Client: The target is a DUF3515 domain-containing protein from Promicromonosporaceae.

Target sequence: MALGCLVLLSACTPMIGVEAAPGAADPDCAPVMLALPDVVAGDLEKVDTNAQATAAWGVSGAAVTFRCGVDQPPPSPDCQRVESGQGSVDWVTVTGEDGTWRFTTYGREPAMEVTIPPTVLTDHSSSFVGDLTSAVELVPATKECT

Starting minibinder: QFSEEDARKFIKKFYRRYKEKNGSESSEEEVKKVFSAVKAVYPGLTKAELEETYKLVKEVIKEQ

The two are predicted to dock like this:
């Protein structure tokens, strides 16, 4: 039916909406953004976002998001070192009421946030946050989890 | 969303850091480096926004 072809023309916005962090203008965010992987968790592909120093992987409603320049997390018993073949990063993990997991780097300025919605967690372990290690490490740590 | 105000803040901070690390270089080299950094931080810019950004980089560097 000719109407189906017209529907295809209307699907032109591949961007994911992400809100820029308060410190998104930090110049140390540039090398991090350049080093972010094209794929995380084995199959979530990077897609364009609409805000400064942000990135996303996946699709609308099921996207991992990244923000550079978030507020420093306070010391927390939920601070954990995540090791990968590329190095290690200390993350503070918070679970929201909606089932969203948020990982915020500890001891790095600017701090960086990864948000994983429950729709992604259905099929993926949150351990893939380690895929971001080589990018995040470009901002050196000055504190460690205790 | 692309914001000229946010882009100006980034350009100023990045350029100051760049100058501290690398000293003075030709205007062309400085513009190239700063523009590359803006592109890394603002994914998904249209062709028009890229042109606007390039002009903004030159403008901000000249003001510094």
């Amino acid at each position: 039916m000719a109407l189906g072809c017209l529907v295809l023309l209307s699907a032109c916005t591949p961007m994911i909406g992400v809100e820029a962090a308060p410190g998104a203008a930090d110049p140390d965010c540039a090398p991090v953004m350049l080093a972010l992987p094209d794929v995380v968790a084995g199959d979530l592909e990077k897609v364009d976002t609409n805000a400064q120093a942000t990135a996303a992987w996946g699709v609308s409603g099921a996207a991992v998001t990244f923000r550079c320049g978030v507020d420093q997390p306070p010391p927390s018993p939920d601070c954990q070192r995540v090791e990968s073949g590329q190095g290690s990063v200390d993350w503070v993990t918070v679970t929201g009421e909606d089932g969203t997991w948020r990982f915020t780097t500890y001891g790095r300025e600017p701090a960086m946030e990864v948000t994983i919605p429950p729709t992604v967690l259905t099929d993926h372990s949150s351990s893939f946050v380690g895929d971001l290690t080589s990018a995040v490490e470009l901002v050196p740590a000055t504190k460690e989890c205790t | 969303q692309f914001s000229e105000e946010d882009a100006r803040k980034f350009i100023k901070k990045f350029y100051r850091r760049y100058k501290e690390k690398n000293g003075s270089e030709s205007s062309e080299e400085e513009v190239k480096k700063v523009f590359s950094a803006v592109k890394a931080v603002y994914p998904g810019l249209t062709k028009a926004e890229l042109e606007e950004t390039y002009k903004l980089v030159k403008e901000v560097i000249k003001e510094q």

Consultant: The structures are models, so read every binding effect as a prediction, never a measurement.

Client: Could you help me understand how the binder substitution A37N affects recognition of the target?

Consultant: Recognition is predicted to suffer. A37, in the binder's second helix, only grazes target A30, and with asparagine the complex cannot be modelled with confidence. A larger, polar side chain may fit poorly so close to a nonpolar surface.

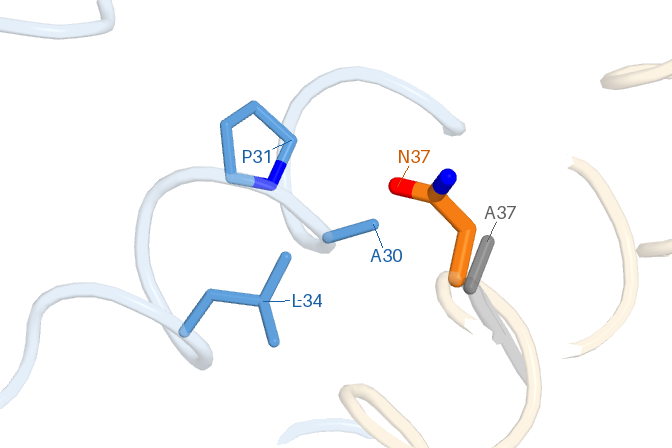
A37N near target A30, P31 and L34, with the old side chain gray, the new one orange and target residues blue. The close-ups each come from a single predicted structure, whose polar contacts are dashed; the text follows the consensus of the predictions, so the two can differ.

Client: Can A40I out-bind the parent sequence, our best design so far?

Consultant: No, it is predicted to fall short. A40, a turn further along that helix, rests against target L34, and the isoleucine variant has no reliable placement. Leucine is a natural hydrophobic partner, but there may be too little room for a branched side chain.

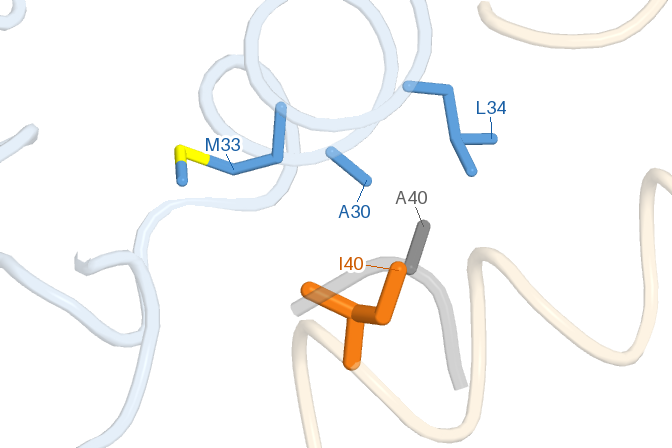
A40I with target A30, M33 and L34.

Client: Would you expect V41I to bind less well than the parent sequence?

Consultant: Yes, weaker binding is expected. V41, in the second helix, touches target A30, Q52 and A53, and forms a backbone-to-backbone hydrogen bond with A53. One extra carbon leaves the binding mode uncertain, which suggests a snug site where added bulk could hold the backbones apart.

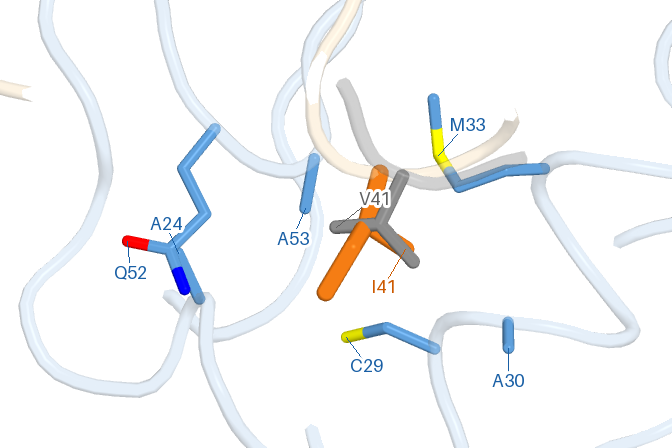
V41I among target C29, A30, M33, Q52 and A53.

Client: What does R16A do to recognition?

Consultant: Predicted recognition improves, and R16A joins the parent sequence. Neither side chain at this first-helix position makes steady contact with the target. Elsewhere, binder K9 gains a contact with target A25, and binder V41 with target C29. Alanine favors helices, and losing a charge among several basic residues may steady this one, so I infer an indirect effect.

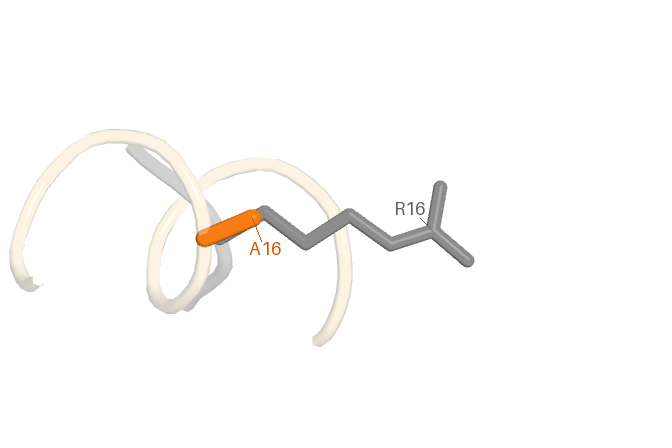
R16A, with no target residue close enough to draw.

Client: Can S36E bind more tightly than this new parent sequence?

Consultant: No, the prediction puts it behind. S36, in the second helix, has no persistent target contact, yet glutamate leaves the docking unresolved. The contacts do not explain this, though a long, charged side chain may be unwelcome near the hydrophobic part of the interface.

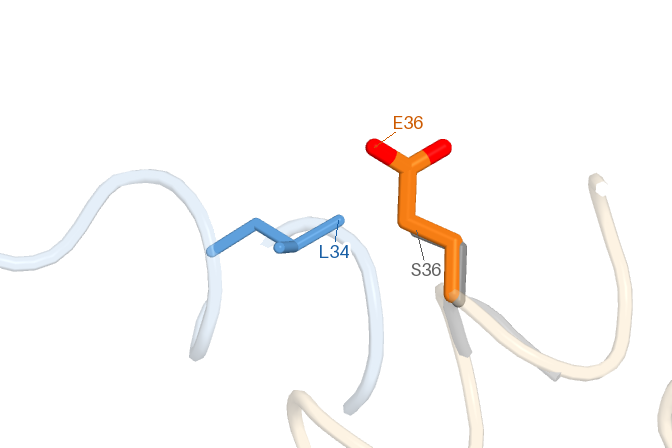
S36E near target L34.

Client: Should we anticipate weaker binding from K13F?

Consultant: Yes, much weaker binding is predicted. K13, in the first helix, lies against target P27, and the phenylalanine variant yields no trustworthy complex. Aromatic rings often pair well with proline, but this spot may be unable to accommodate a rigid, bulky ring.

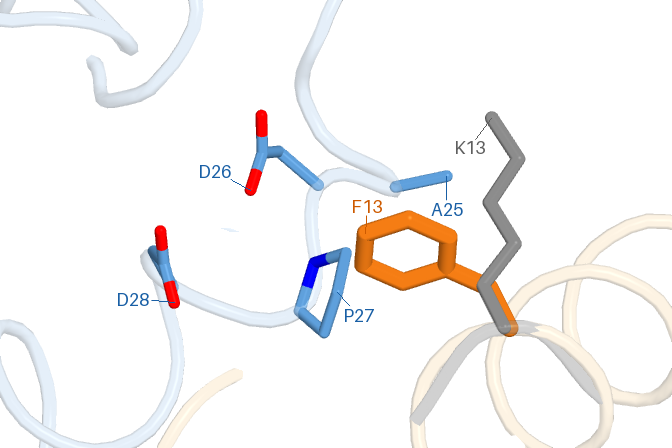
K13F laid onto the earlier design's pose, with target A25, D26, P27 and D28.

Client: How does F10V+R17N+A40V affect recognition?

Consultant: It suffers badly in the prediction. In the parent sequence's first helix, F10 covers target A25 and P27, while R17 touches P27 and forms a salt bridge with target D28. Binder A40 meets target L34. The variant, which has no dependable pose, gives up a ring and a positive charge and adds branching at position 40. Any of these could be responsible.

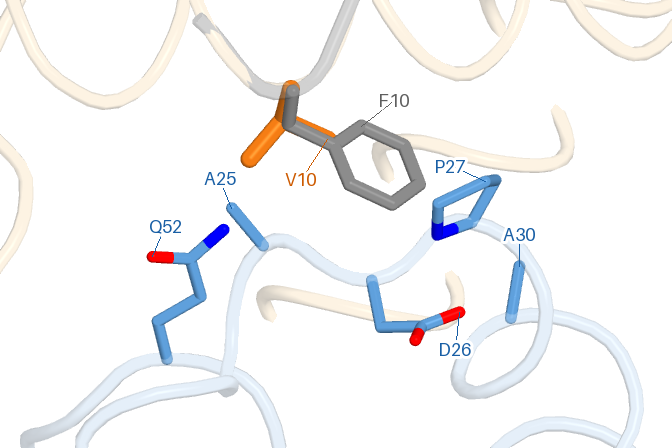
F10V laid onto the earlier design's pose, with target A25, P27 and A30.

Client: Could A37V+V41H+Y42K outdo the parent sequence?

Consultant: No, its predicted binding falls far short. Binder A37 brushes target A30, V41 nestles among target C29, A30, Q52 and A53, and Y42, in the following loop, leans on Q52. No convincing arrangement emerges for the variant. Crowding at 37 and 41 would fit the earlier rounds, but this round cannot separate that from replacing the tyrosine ring with a flexible, charged lysine.

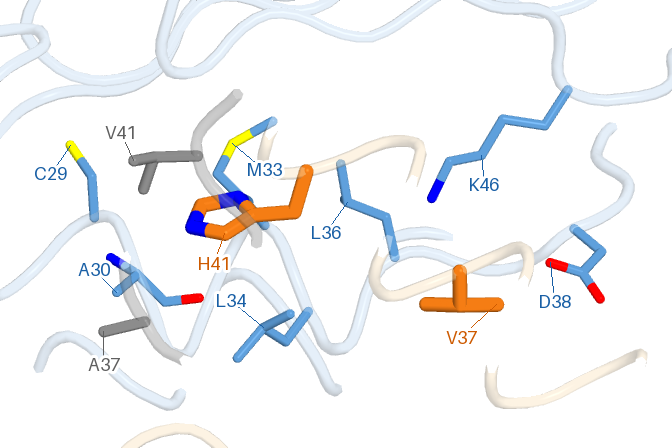
V41H and A37V with target C29, A30, M33 and L34.

Client: Would A40T be expected to bind less well?

Consultant: Yes, far less well, according to the model. The contact between binder A40 and target L34 gives way to an uncertain pose. Like the isoleucine and valine tried here, threonine branches next to the backbone, taking more room and suiting a helix less than alanine does. Its hydroxyl may be a further burden against leucine.

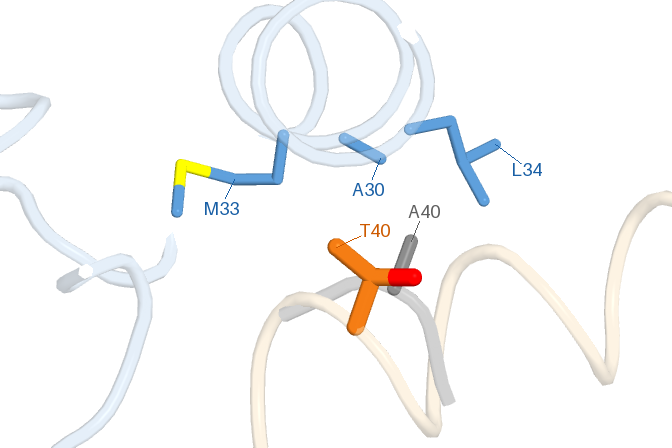
A40T beside target A30, M33 and L34.

Client: What is the effect of Q1E+K9F+F14V on recognition?

Consultant: Modelled recognition worsens. Binder Q1, at the N-terminus, shares a backbone hydrogen bond with target N50. In the first helix, K9 touches target A25, and F14 spans target P27 and A30. The variant cannot be placed reliably. Valine would cover less surface than the ring at 14, but the other substitutions could matter as much.

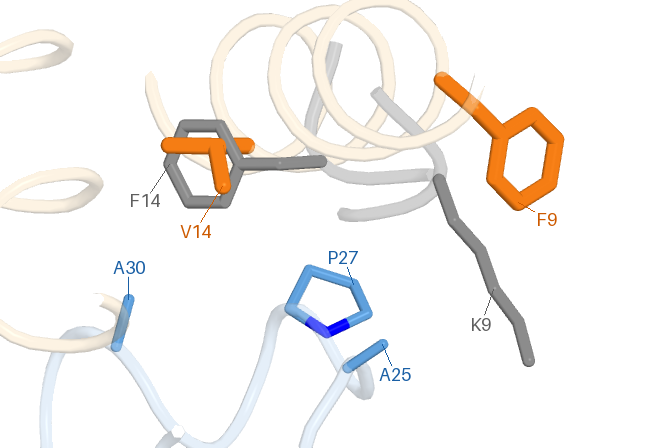
F14V and K9F with target A25, P27 and A30.

Client: Can F10W out-bind the parent sequence?

Consultant: Yes, by a wide predicted margin, so it is carried forward. F10 contacts target A25 and P27; W10 contacts A25 and A30 and adds a hydrogen bond to the A25 backbone. Tryptophan offers a broader ring and an NH donor that phenylalanine lacks, which plausibly explains the gain. Binder A40 and V41 also both reach target M33. In exchange, binder K9 leaves A25, and V41 loses its nonpolar contacts with target C29 and A53.

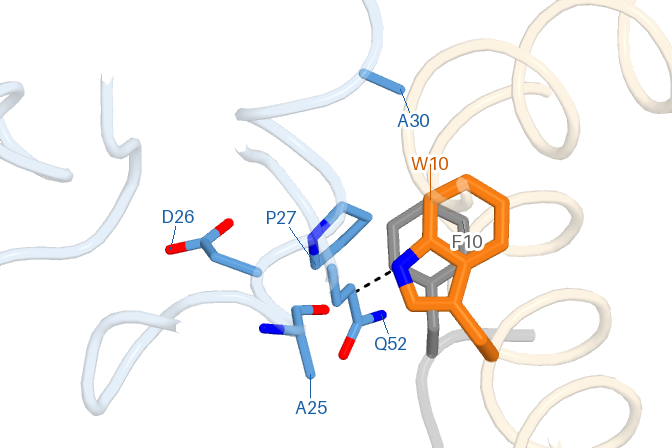
F10W with target A25, P27, A30 and Q52.

Client: Would you anticipate a loss of binding with K13A?

Consultant: No, comparable binding is anticipated, and the parent sequence keeps lysine. K13 rests on target P27, whereas alanine hardly reaches it. That contact seems to contribute little, so the trouble with K13F probably came from adding the ring rather than removing the lysine.

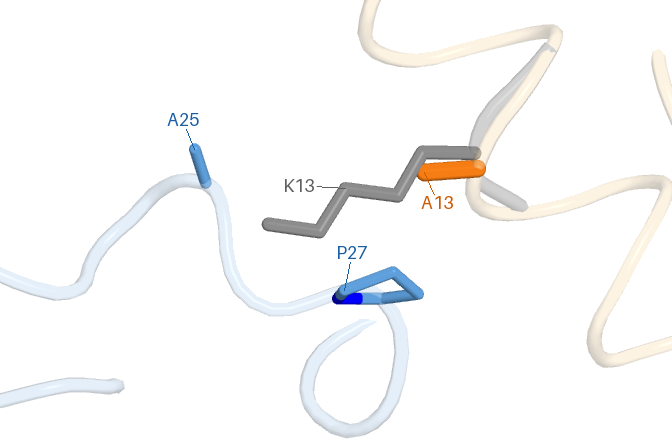
K13A near target A25 and P27.

Client: How does recognition respond to S24K?

Consultant: It looks essentially the same in the prediction, and serine stays. Position 24 sits in the loop after the binder's first helix, where neither residue engages the target consistently. The added charge apparently finds no partner.

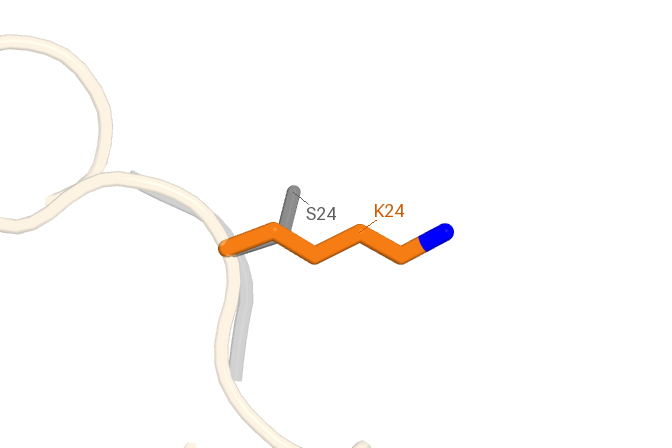
S24K, with no target residue near enough to show.

Client: Can R17Y bind better than the parent sequence?

Consultant: No, it is computed to fall well short. R17 touches target P27 and pairs with target D28. Tyrosine sits against target P31 instead, and binder F14 loses its contact with P27. An uncharged ring cannot replace the salt bridge, and neither could the asparagine tried earlier, so positive charge probably matters here.

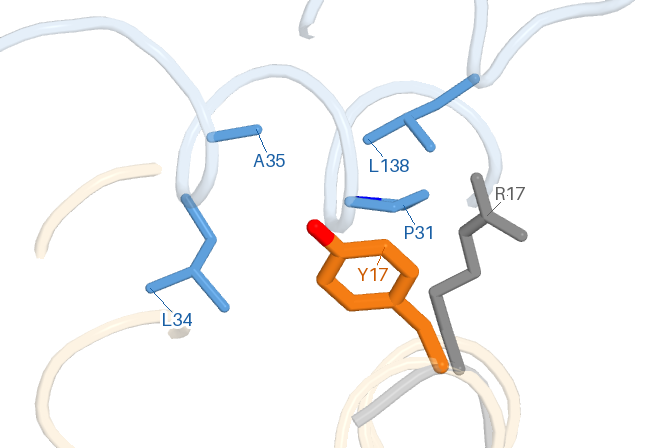
R17Y with the old binder laid onto the new pose, showing target P31, L34, A35 and L138.

Client: Would F2Y+F14Y+Q64M be expected to weaken binding?

Consultant: No, better binding is expected, and all three enter the parent sequence. Y14 meets target P27 and A30 just as F14 does, keeping a ring on that nonpolar surface. Positions 2 and 64, in the binder's terminal loops, have no steady target contact before or after. The contacts leave the gain unexplained, and no single substitution can take the credit.

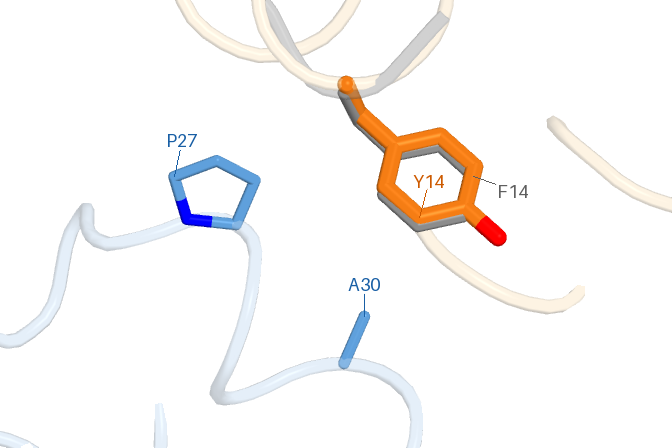
F14Y against target P27 and A30.

Client: And what does A7I do for recognition?

Consultant: It is predicted to improve, and the substitution is kept. Position 7, early in the first helix, makes no lasting target contact as either residue. However, binder Y2 now lies against target N50 and A51 and hydrogen-bonds to the A51 backbone. The larger hydrophobic side chain may help settle the binder's N-terminus where Y2 can reach them.

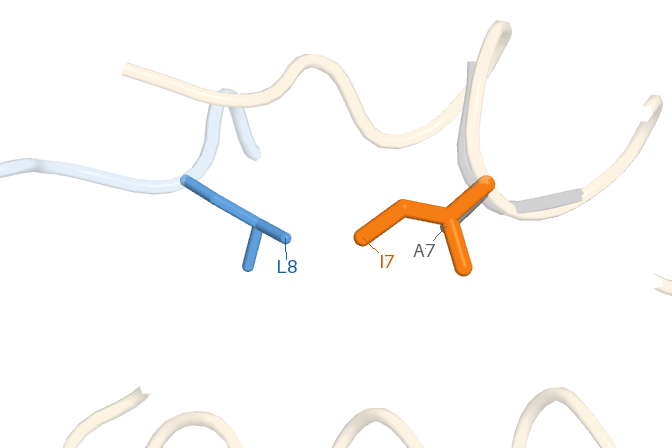
A7I with the old binder laid onto the new pose, showing target L8.

Client: Which design comes out best overall?

Consultant: The one carrying F2Y+A7I+F10W+F14Y+R16A+Q64M. It has a confidently modelled interface and is predicted to bind far better than the starting design.

Final sequence: QYSEEDIRKWIKKYYARYKEKNGSESSEEEVKKVFSAVKAVYPGLTKAELEETYKLVKEVIKEM

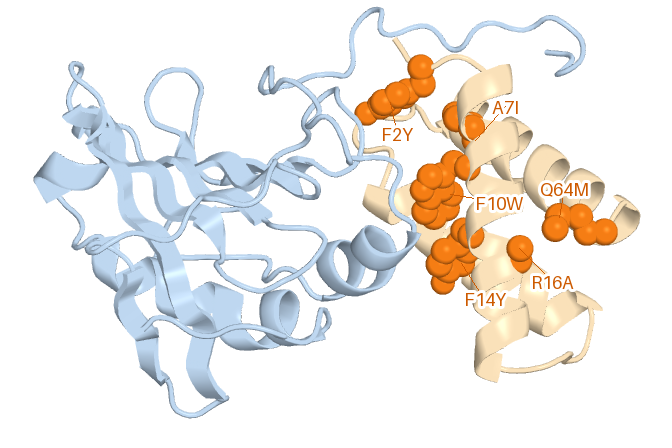
The whole final complex, with the target pale blue, the binder pale orange and side chains that differ from the start as orange spheres.

Client: So what does this target want from a binder?

Consultant: The predictions favor aromatic rings over target A25, P27 and A30. Tryptophan at binder position 10, with its hydrogen bond to the A25 backbone, gives the largest predicted gain, and a ring at 14 covers P27 and A30. They also favor positive charge facing target D28, supplied in the final model by binder R17 and K21, although K21 is never varied.

On the second helix, compact nonpolar side chains are preferred: A37, then A40 against target M33 and L34, and V41 against target A30 and M33, with its backbone bonded to target A53. Binder Y2, Y42 and P43 complete the interface along the target loop from T49 to Q52, with both tyrosines making hydrogen bonds. Isoleucine at 7 and alanine at 16 appear to help indirectly, while alanine at 13 and lysine at 24 are tolerated.

The predictions argue against enlarging binder positions 37, 40 or 41, placing glutamate at 36 or phenylalanine at 13, and giving up the arginine at 17.